# A minibinder against a DUF177 domain-containing protein

Our target was a DUF177 domain-containing protein from Nitriliruptoria.

Target sequence: MPTSRSPRVLNVNDLLDRPGVSRPLAADFDLPEGLTLPLVDVTDPLRLEAVLESVVEGILVRGTVSANLEVSCARCLSPVRDQLRPEVAELFSDPAGADDPEDIDPGYKIVEGRIDLDTLLRDALAPAVPLAPRCRPDCKGLCPTCGVNRNTTDCDCVEDIRDPRWAALEGVRVDDEGALRRPAAN

Starting minibinder: SKRMRRMMRNYQKRIVEAIFSGELTPGNHFYNRLLFSQAAELFGVTYEEFVRELAEVYEERARQ

Here is the predicted structure of the unmutated complex.
């Protein structure tokens, strides 16, 4: 199947007001528009493998989201291919039946018998992105002075890193180089 | 929103755990700046607000 992308807005009228009824959903989706993940490029499509279950409170979507990624190595910034497969369990609610309809996040509302998976897909991916991936466990990284990739190139720079510690995130300021710095203390 | 705030807090907790485990190091200034800047963009806050709240999460963790 050359292009088989499901729309992110799903009709769930078959499930409304039928607690205990469920159906599977296994489909590919385009990336949410404007999806930005820290230091990560996501390759479409996203794969959702889930069960949609009618419950008294609404429609529960439970399953996994699979994504192919290209991440940046935390040491040398080289591209690394990776995969994520976070679990999801999210309740879409009907505002008409809610005690406080204003408390329902707009991305998890049932509207005219439809749910929009945009927010569910965003919420699944963002917290699962690797924070400090490495191209390999012993990556030598970039020279902090000249920027060469030490895995491929040697340099004569003297490594004079007064290690700026994270211990002082209290009162941290951003300097011109973007590093976390402790404010001067008296 | 409450949802975005909760998600940002959880993300910041992940960063702090990575700091304490040594997976993120303070010497990698370029990576750290990009990570925090892009995370701030993801959650719709300024870089300064993101880092300020990150420091609060760090302080909470350090007391444990």
């Amino acid at each position: 199947m050359p292009t088989s992308r499901s729309p992110r807005v799903l009709n769930v009228n078959d499930l409304l007001d039928r607690p205990g009824v469920s159906r599977p959903l296994a489909a590919d989706f385009d990336l949410p528009e404007g999806l930005t993940l820290p230091l990560v490029d996501v390759t479409d499509p996203l794969r959702l493998e889930a069960v949609l279950e009618s419950v008294v409170e609404g429609i529960l979507v439970r399953g996994t989201v699979s994504a192919n990624l290209e991440v940046s190595c935390a040491r040398c910034l080289s591209p690394v291919r990776d995969q994520l497969r976070p679990e999801v369990a999210e309740l879409f609610s009907d505002p008409a039946g809610a005690d406080d309809p204003e408390d329902i996040d707009p991305g998890y509302k049932i509207v005219e018998g439809r749910i929009d998976l945009d927010t569910l897909l965003r919420d699944a991916l963002a917290p699962a992105v690797p924070l400090a991936p490495r191209c390999r466990p012993d990556c030598k990284g970039l020279c902090p002075t000249c920027g060469v990739n030490r895995n491929t190139t040697d340099c004569d720079c003297v490594e004079d890193i007064r290690d700026p510690r994270w211990a002082a995130l209290e009162g941290v300021r951003v300097d011109d180089e973007g590093a976390l710095r402790r404010p001067a203390a008296n | 929103s409450k949802r975005m705030r909760r998600m940002m807090r959880n993300y910041q907790k992940r960063i702090v755990e990575a700091i304490f485990s040594g997976e993120l190091t303070p010497g990698n200034h370029f990576y750290n700046r990009l990570l925090f800047s892009q995370a701030a963009e993801l959650f719709g806050v300024t870089y300064e607000e993101f880092v300020r709240e990150l420091a609060e999460v760090y302080e909470e963790r350090a007391r444990q």

Every structure and binding outcome here was computed, and none was measured in an experiment.

## The binder's loop and the helices beyond it

The first variant, T25W+E59K, was expected to leave binding as it was in the reference, our best design so far and at this point the starting one. In the binder's loop, T25 had only grazed target W166, and the much larger tryptophan merely brushed W166 and L142. On helix 3, K59 reached target E170, where the glutamate had made no lasting contact, but binder V51 lost target V172. Neither edit was kept.

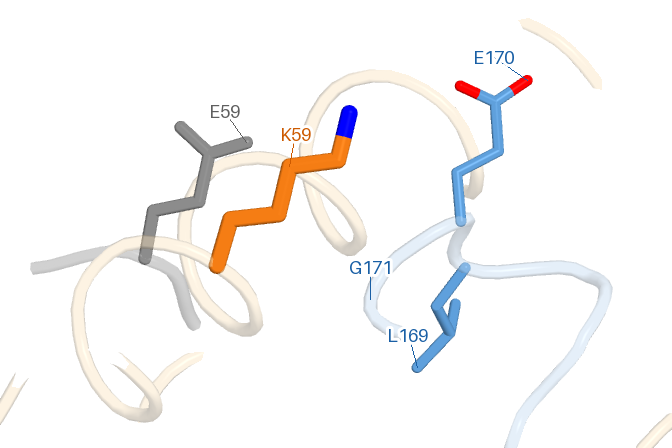
E59K near target L169, E170 and G171, with the old side chain in gray, the new one in orange and target residues in blue. Dashes in these pictures mark polar contacts in a single prediction; the discussion ignores those that don't recur across predictions.

With E59R alone, predicted binding was again unchanged. The arginine hydrogen-bonded to the backbone of target L169, while binder H29 picked up target P144 and binder Y58 picked up target E170. Binder V51 again let go of target V172. The new contacts brought no net benefit, so the reference stayed.

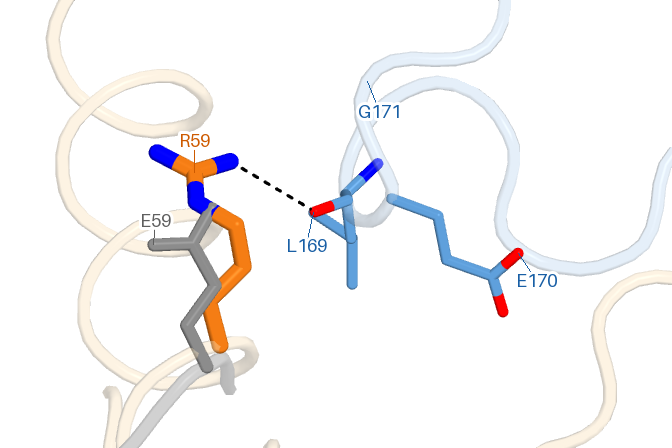
E59R beside target L169, E170 and G171.

The variant N28Q+E59V matched the reference in the predictions. In the binder's loop, glutamine preserved the asparagine's hydrogen bond to the backbone of target A74 and, being one carbon longer, also lay against target R75. V59 found no stable partner. Position 59 had now accepted acidic, basic and hydrophobic side chains, which suggested that little depended on it.

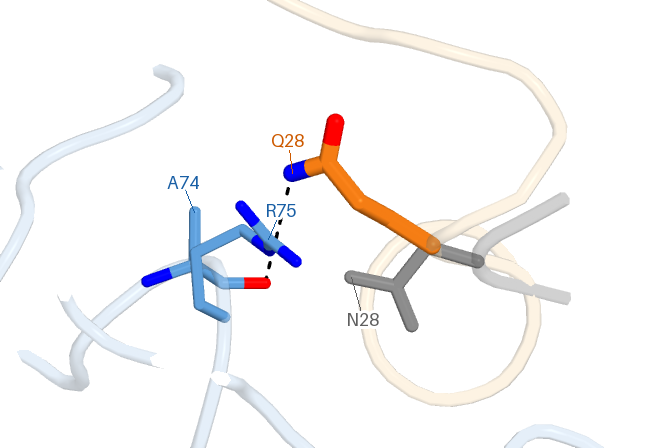
N28Q with target A74 and R75.

R33K, compared with the reference, produced equivalent predicted binding. Neither side chain at this helix 2 position held a contact with the target, and the positive charge was conserved. We still had the starting design as our reference.

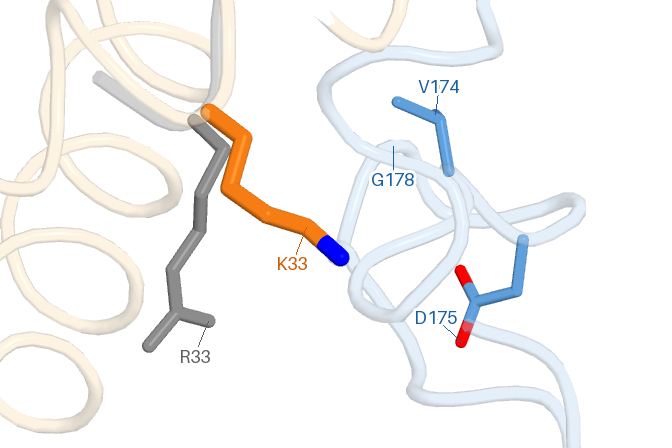
R33K and target V174, D175 and G178.

## Helix 2 and the loop leading into it

N28Q+F30I was expected to improve binding, and it became the reference. Q28 retained the hydrogen bond to the backbone of target A74. On helix 2, F30 had made no consistent contact, whereas isoleucine lightly touched target L77 and L142. A compact, branched side chain may have suited those leucines better than a flat ring. But neither edit was tried alone, so the credit stayed with the pair.

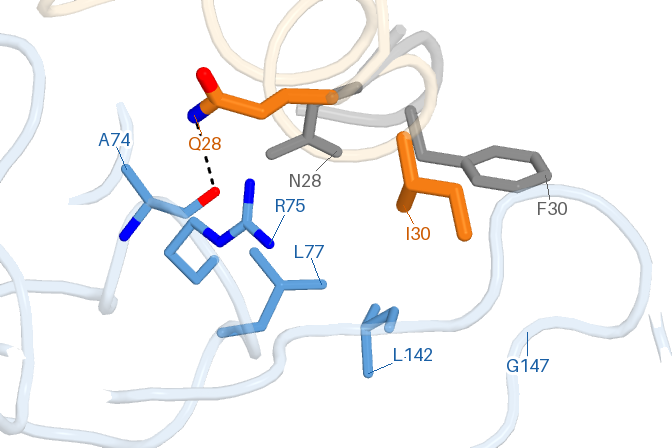
N28Q+F30I among target A74, R75, L77, L142 and G147.

For L34M, predicted binding held level with the new reference. The leucine on helix 2 had rested against target L39 and L77, and methionine kept only L39. A flexible hydrophobic side chain was apparently an adequate substitute, but it offered no advantage, and leucine remained.

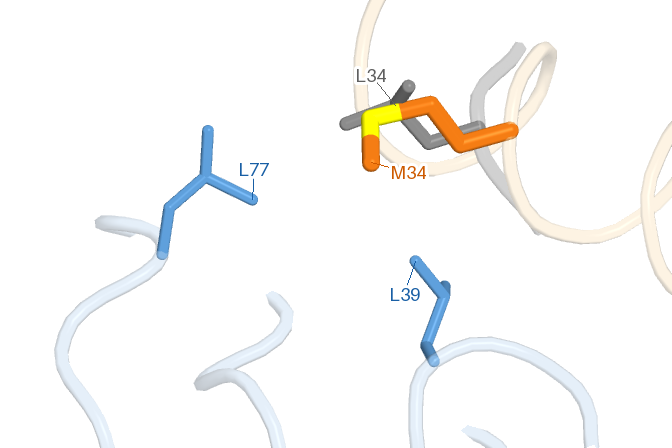
L34M next to target L39 and L77.

P26A also tied with the reference in the calculations. This loop proline had lain along target P164, R165 and W166. Alanine retained just W166, and nearby binder L24 lost target A132. That such trimming had no clear cost suggested that the proline's wider contacts contributed little. The edit was not carried forward.

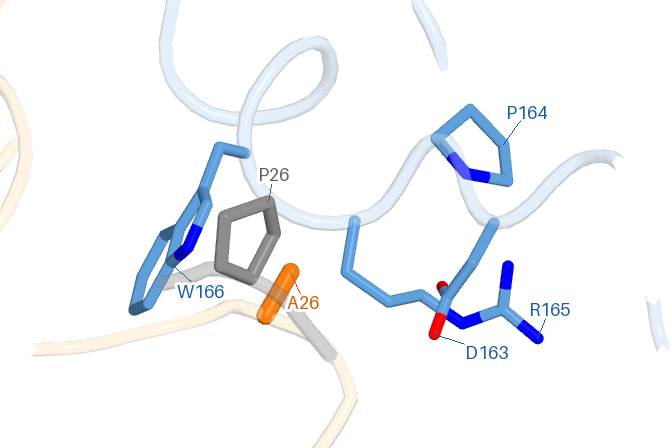
P26A alongside target D163, P164, R165 and W166.

## Helices 1 and 3

A18I gave predicted binding equivalent to that of the reference. On helix 1, alanine had scarcely reached target L131, and isoleucine settled against it. Meanwhile, the hydrogen bond from binder Y31 moved from the backbone of target L131 to that of A132. The added hydrophobic contact yielded no overall gain, and alanine stayed.

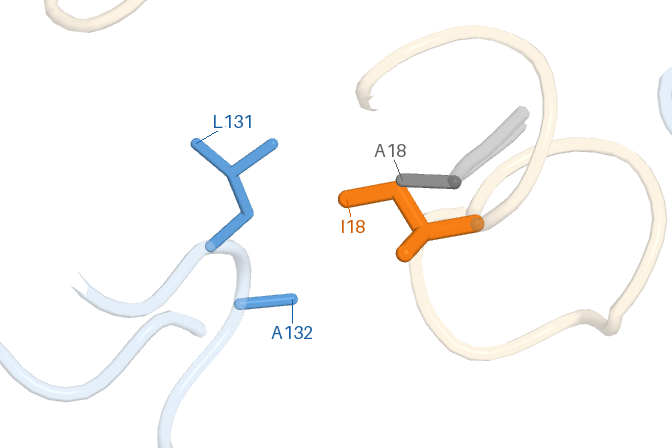
A18I with target L131 and A132.

L54N was expected to weaken binding and was dropped. The leucine on helix 3 had nestled against target L169, which asparagine only skimmed, and binder P26 lost target R165. A polar amide is a poor partner for a leucine, so the likely cause was the loss of hydrophobic packing, perhaps along with some helix stability.

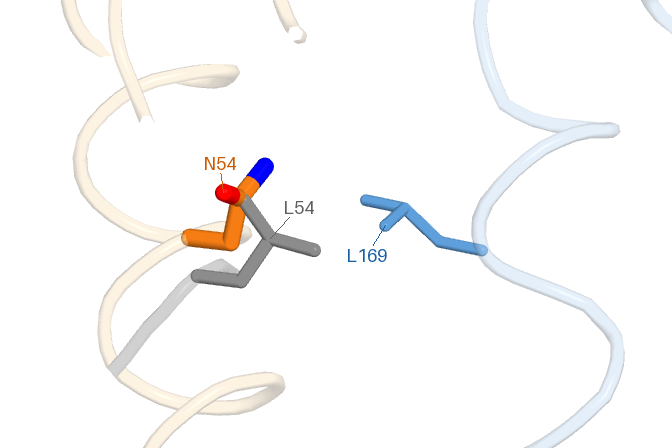
L54N facing target L169.

With Y58H+E59D, farther along helix 3, predicted binding persisted unchanged. Y58 had leaned on target L169, but the smaller histidine had no steady partner, and neither did the aspartate at 59. Target L169 therefore seemed to need binder Y58 less than binder L54. We kept the same reference.

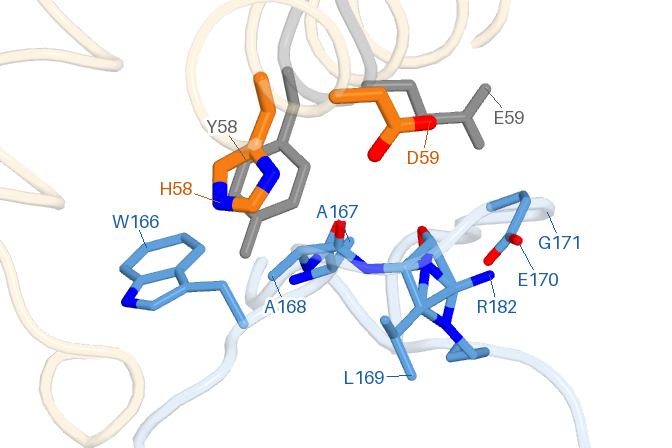
Y58H+E59D near target residues W166 through G171 and R182.

## Around target W166 and L131

N32L outperformed the reference in the predictions and replaced it, joining N28Q+F30I. On helix 2, N32 had touched target W166, yet leucine made no persistent contact in this variant. Binder H29 gained a hydrogen bond to the backbone of target P144, while binder P26 lost target P164 and binder F36 lost target W166. These contacts did not readily explain the gain. Leucine favors a helix more than asparagine does, so it may have helped by steadying helix 2.

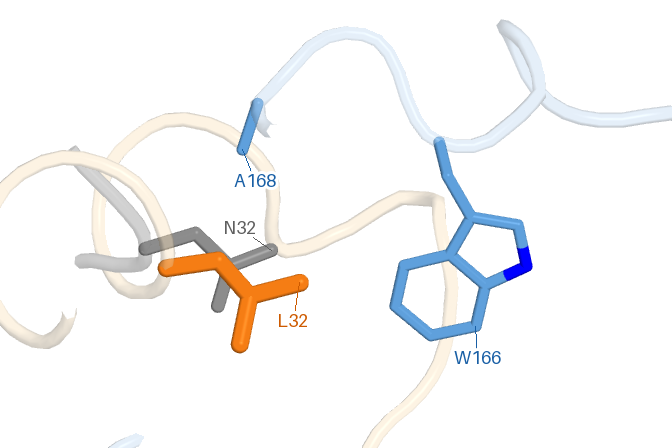
N32L beside target W166 and A168.

L24M, compared with that reference, produced looser predicted binding. The loop leucine had sat against target A132, whereas methionine contacted target L131 instead. Binder L54 gained contact with target L169, but the variant still fell short. Leucine's branched shape may have seated the loop better than a flexible chain could, and we retained it.

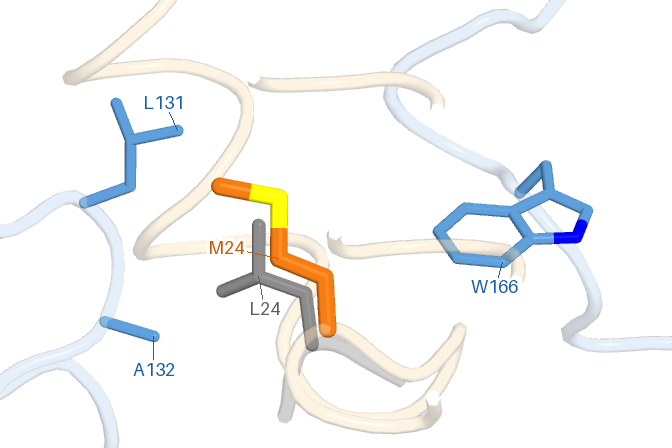
L24M with target L131, A132 and W166.

M7I+Y31A was expected to weaken binding severely and was rejected. In the reference, M7 on helix 1 had lain against target D123. Y31 on helix 2 had fitted among target L39, C73, A74 and L77 while hydrogen-bonding to the backbone of target L131. The variant could not be placed reliably on the target, so we had no new contacts to read. Losing both the tyrosine's ring and its hydroxyl was a plausible cause, but the two edits were never separated.

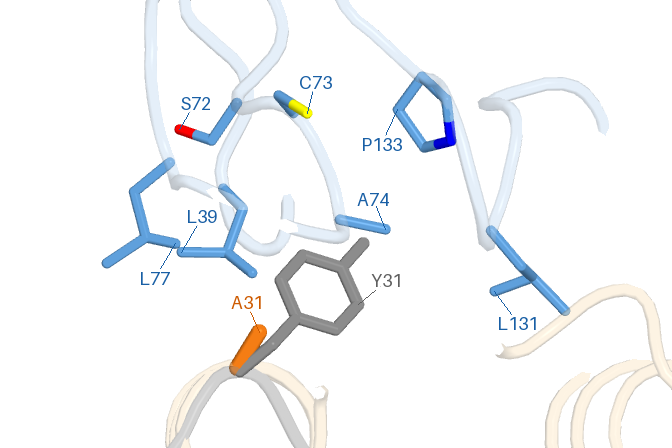
Y31A, with the variant laid onto the earlier design's pose, amid target L39, S72, C73, A74, L77, L131 and P133.

## The side chains facing target L131, L169 and W166

For A18L, predicted binding improved, and the variant became the reference. Alanine had made no steady contact in the preceding design, and leucine now reached from helix 1 onto target L131. Binder I15 gave up that same target residue, while binder P26 regained target P164 and binder L54 met target L169.

Why had isoleucine, which also reached target L131, not helped? Leucine branches farther from the backbone and sits more comfortably in a helix, so shape may have mattered as well as hydrophobicity. The comparison was imperfect, though, because A18I had been tried before N32L was adopted.

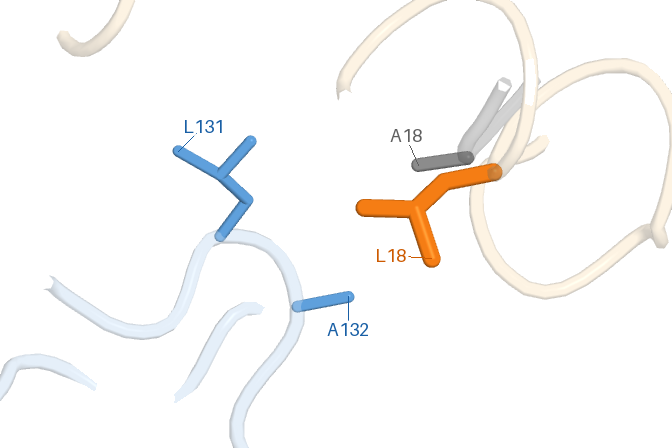
A18L with target L131 and A132.

V51L was on a par with the reference in the modelling. The valine on helix 3 had rested on target L169. Leucine only brushed target A168, and binder F36 lost its own contact with that alanine. The extra bulk seemed to rearrange the packing without benefit, so valine stayed.

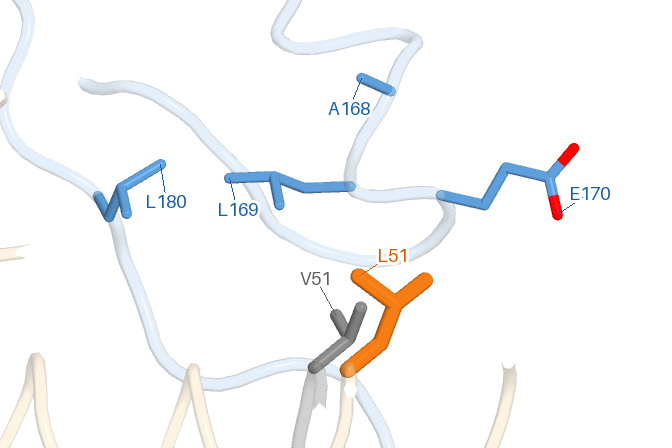
V51L near target A168, L169, E170 and L180.

T25A produced looser predicted binding than the reference and was discarded. Both side chains at this loop position made only glancing contact with target W166, although binder L54 lost target L169. The local contacts left the decline unexplained. Tryptophan had been tolerated here earlier, alongside E59K, so we could not claim a specific need for the threonine hydroxyl.

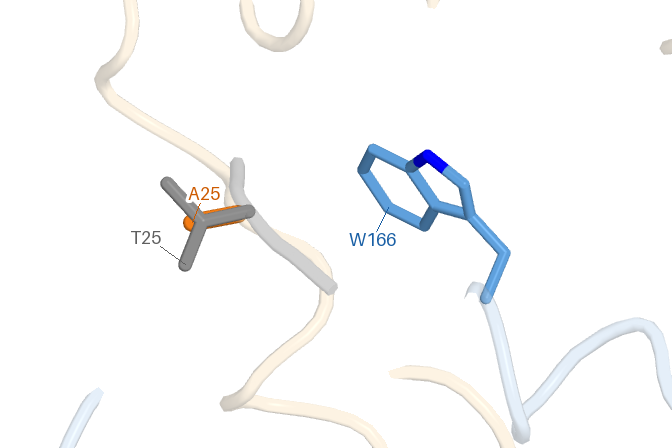
T25A next to target W166.

## The whole interface

The best design overall carried A18L+N28Q+F30I+N32L. It was predicted to bind far better than the starting design, with a confidently modelled interface.

Its sequence: SKRMRRMMRNYQKRIVELIFSGELTPGQHIYLRLLFSQAAELFGVTYEEFVRELAEVYEERARQ

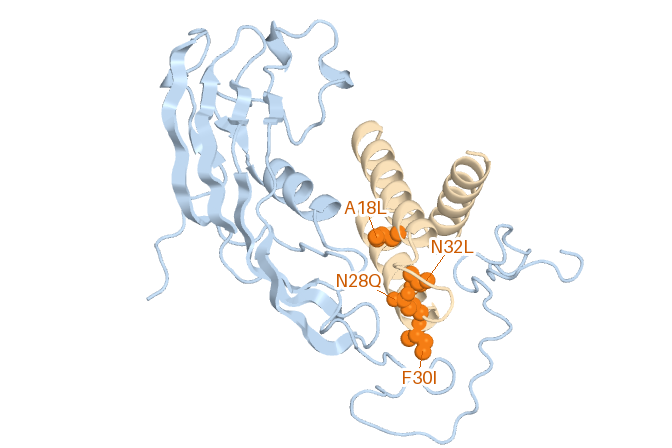
The whole final complex, with the target in pale blue, the binder in pale orange and the side chains that differ from the start as orange spheres.

So what did this target want? The predictions favored hydrophobic side chains of the appropriate shape around target L131 and A132, particularly leucines at binder positions 18 and 24. On helix 2 they favored I30 near target L142, in combination with the loop's Q28 bonded to the backbone of target A74. They also favored binder L32, which did rest on target W166 in the final model. Binder Y31 filled the space among target L39, C73, A74 and L77, and on helix 3, target L169 preferred a hydrophobic partner at binder position 54.

Other contacts in the model went untested. Binder K2 formed a salt bridge with target D103, and binder R3 did so with target D105 and D123. Binder R14 hydrogen-bonded to the backbone of target P127 and V129, while binder L35, Q38 and L42 covered the stretch at target P38 and L39.

The predictions argued against asparagine at binder position 54, methionine at 24, alanine at 25 and, above all, the combination M7I+Y31A. They were largely indifferent to the edits tried at 26, 33, 34, 51, 58 and 59. What they favored was well-fitted hydrophobic packing framed by hydrogen bonds to the target's backbone, with little reward for simply adding contacts at the edge.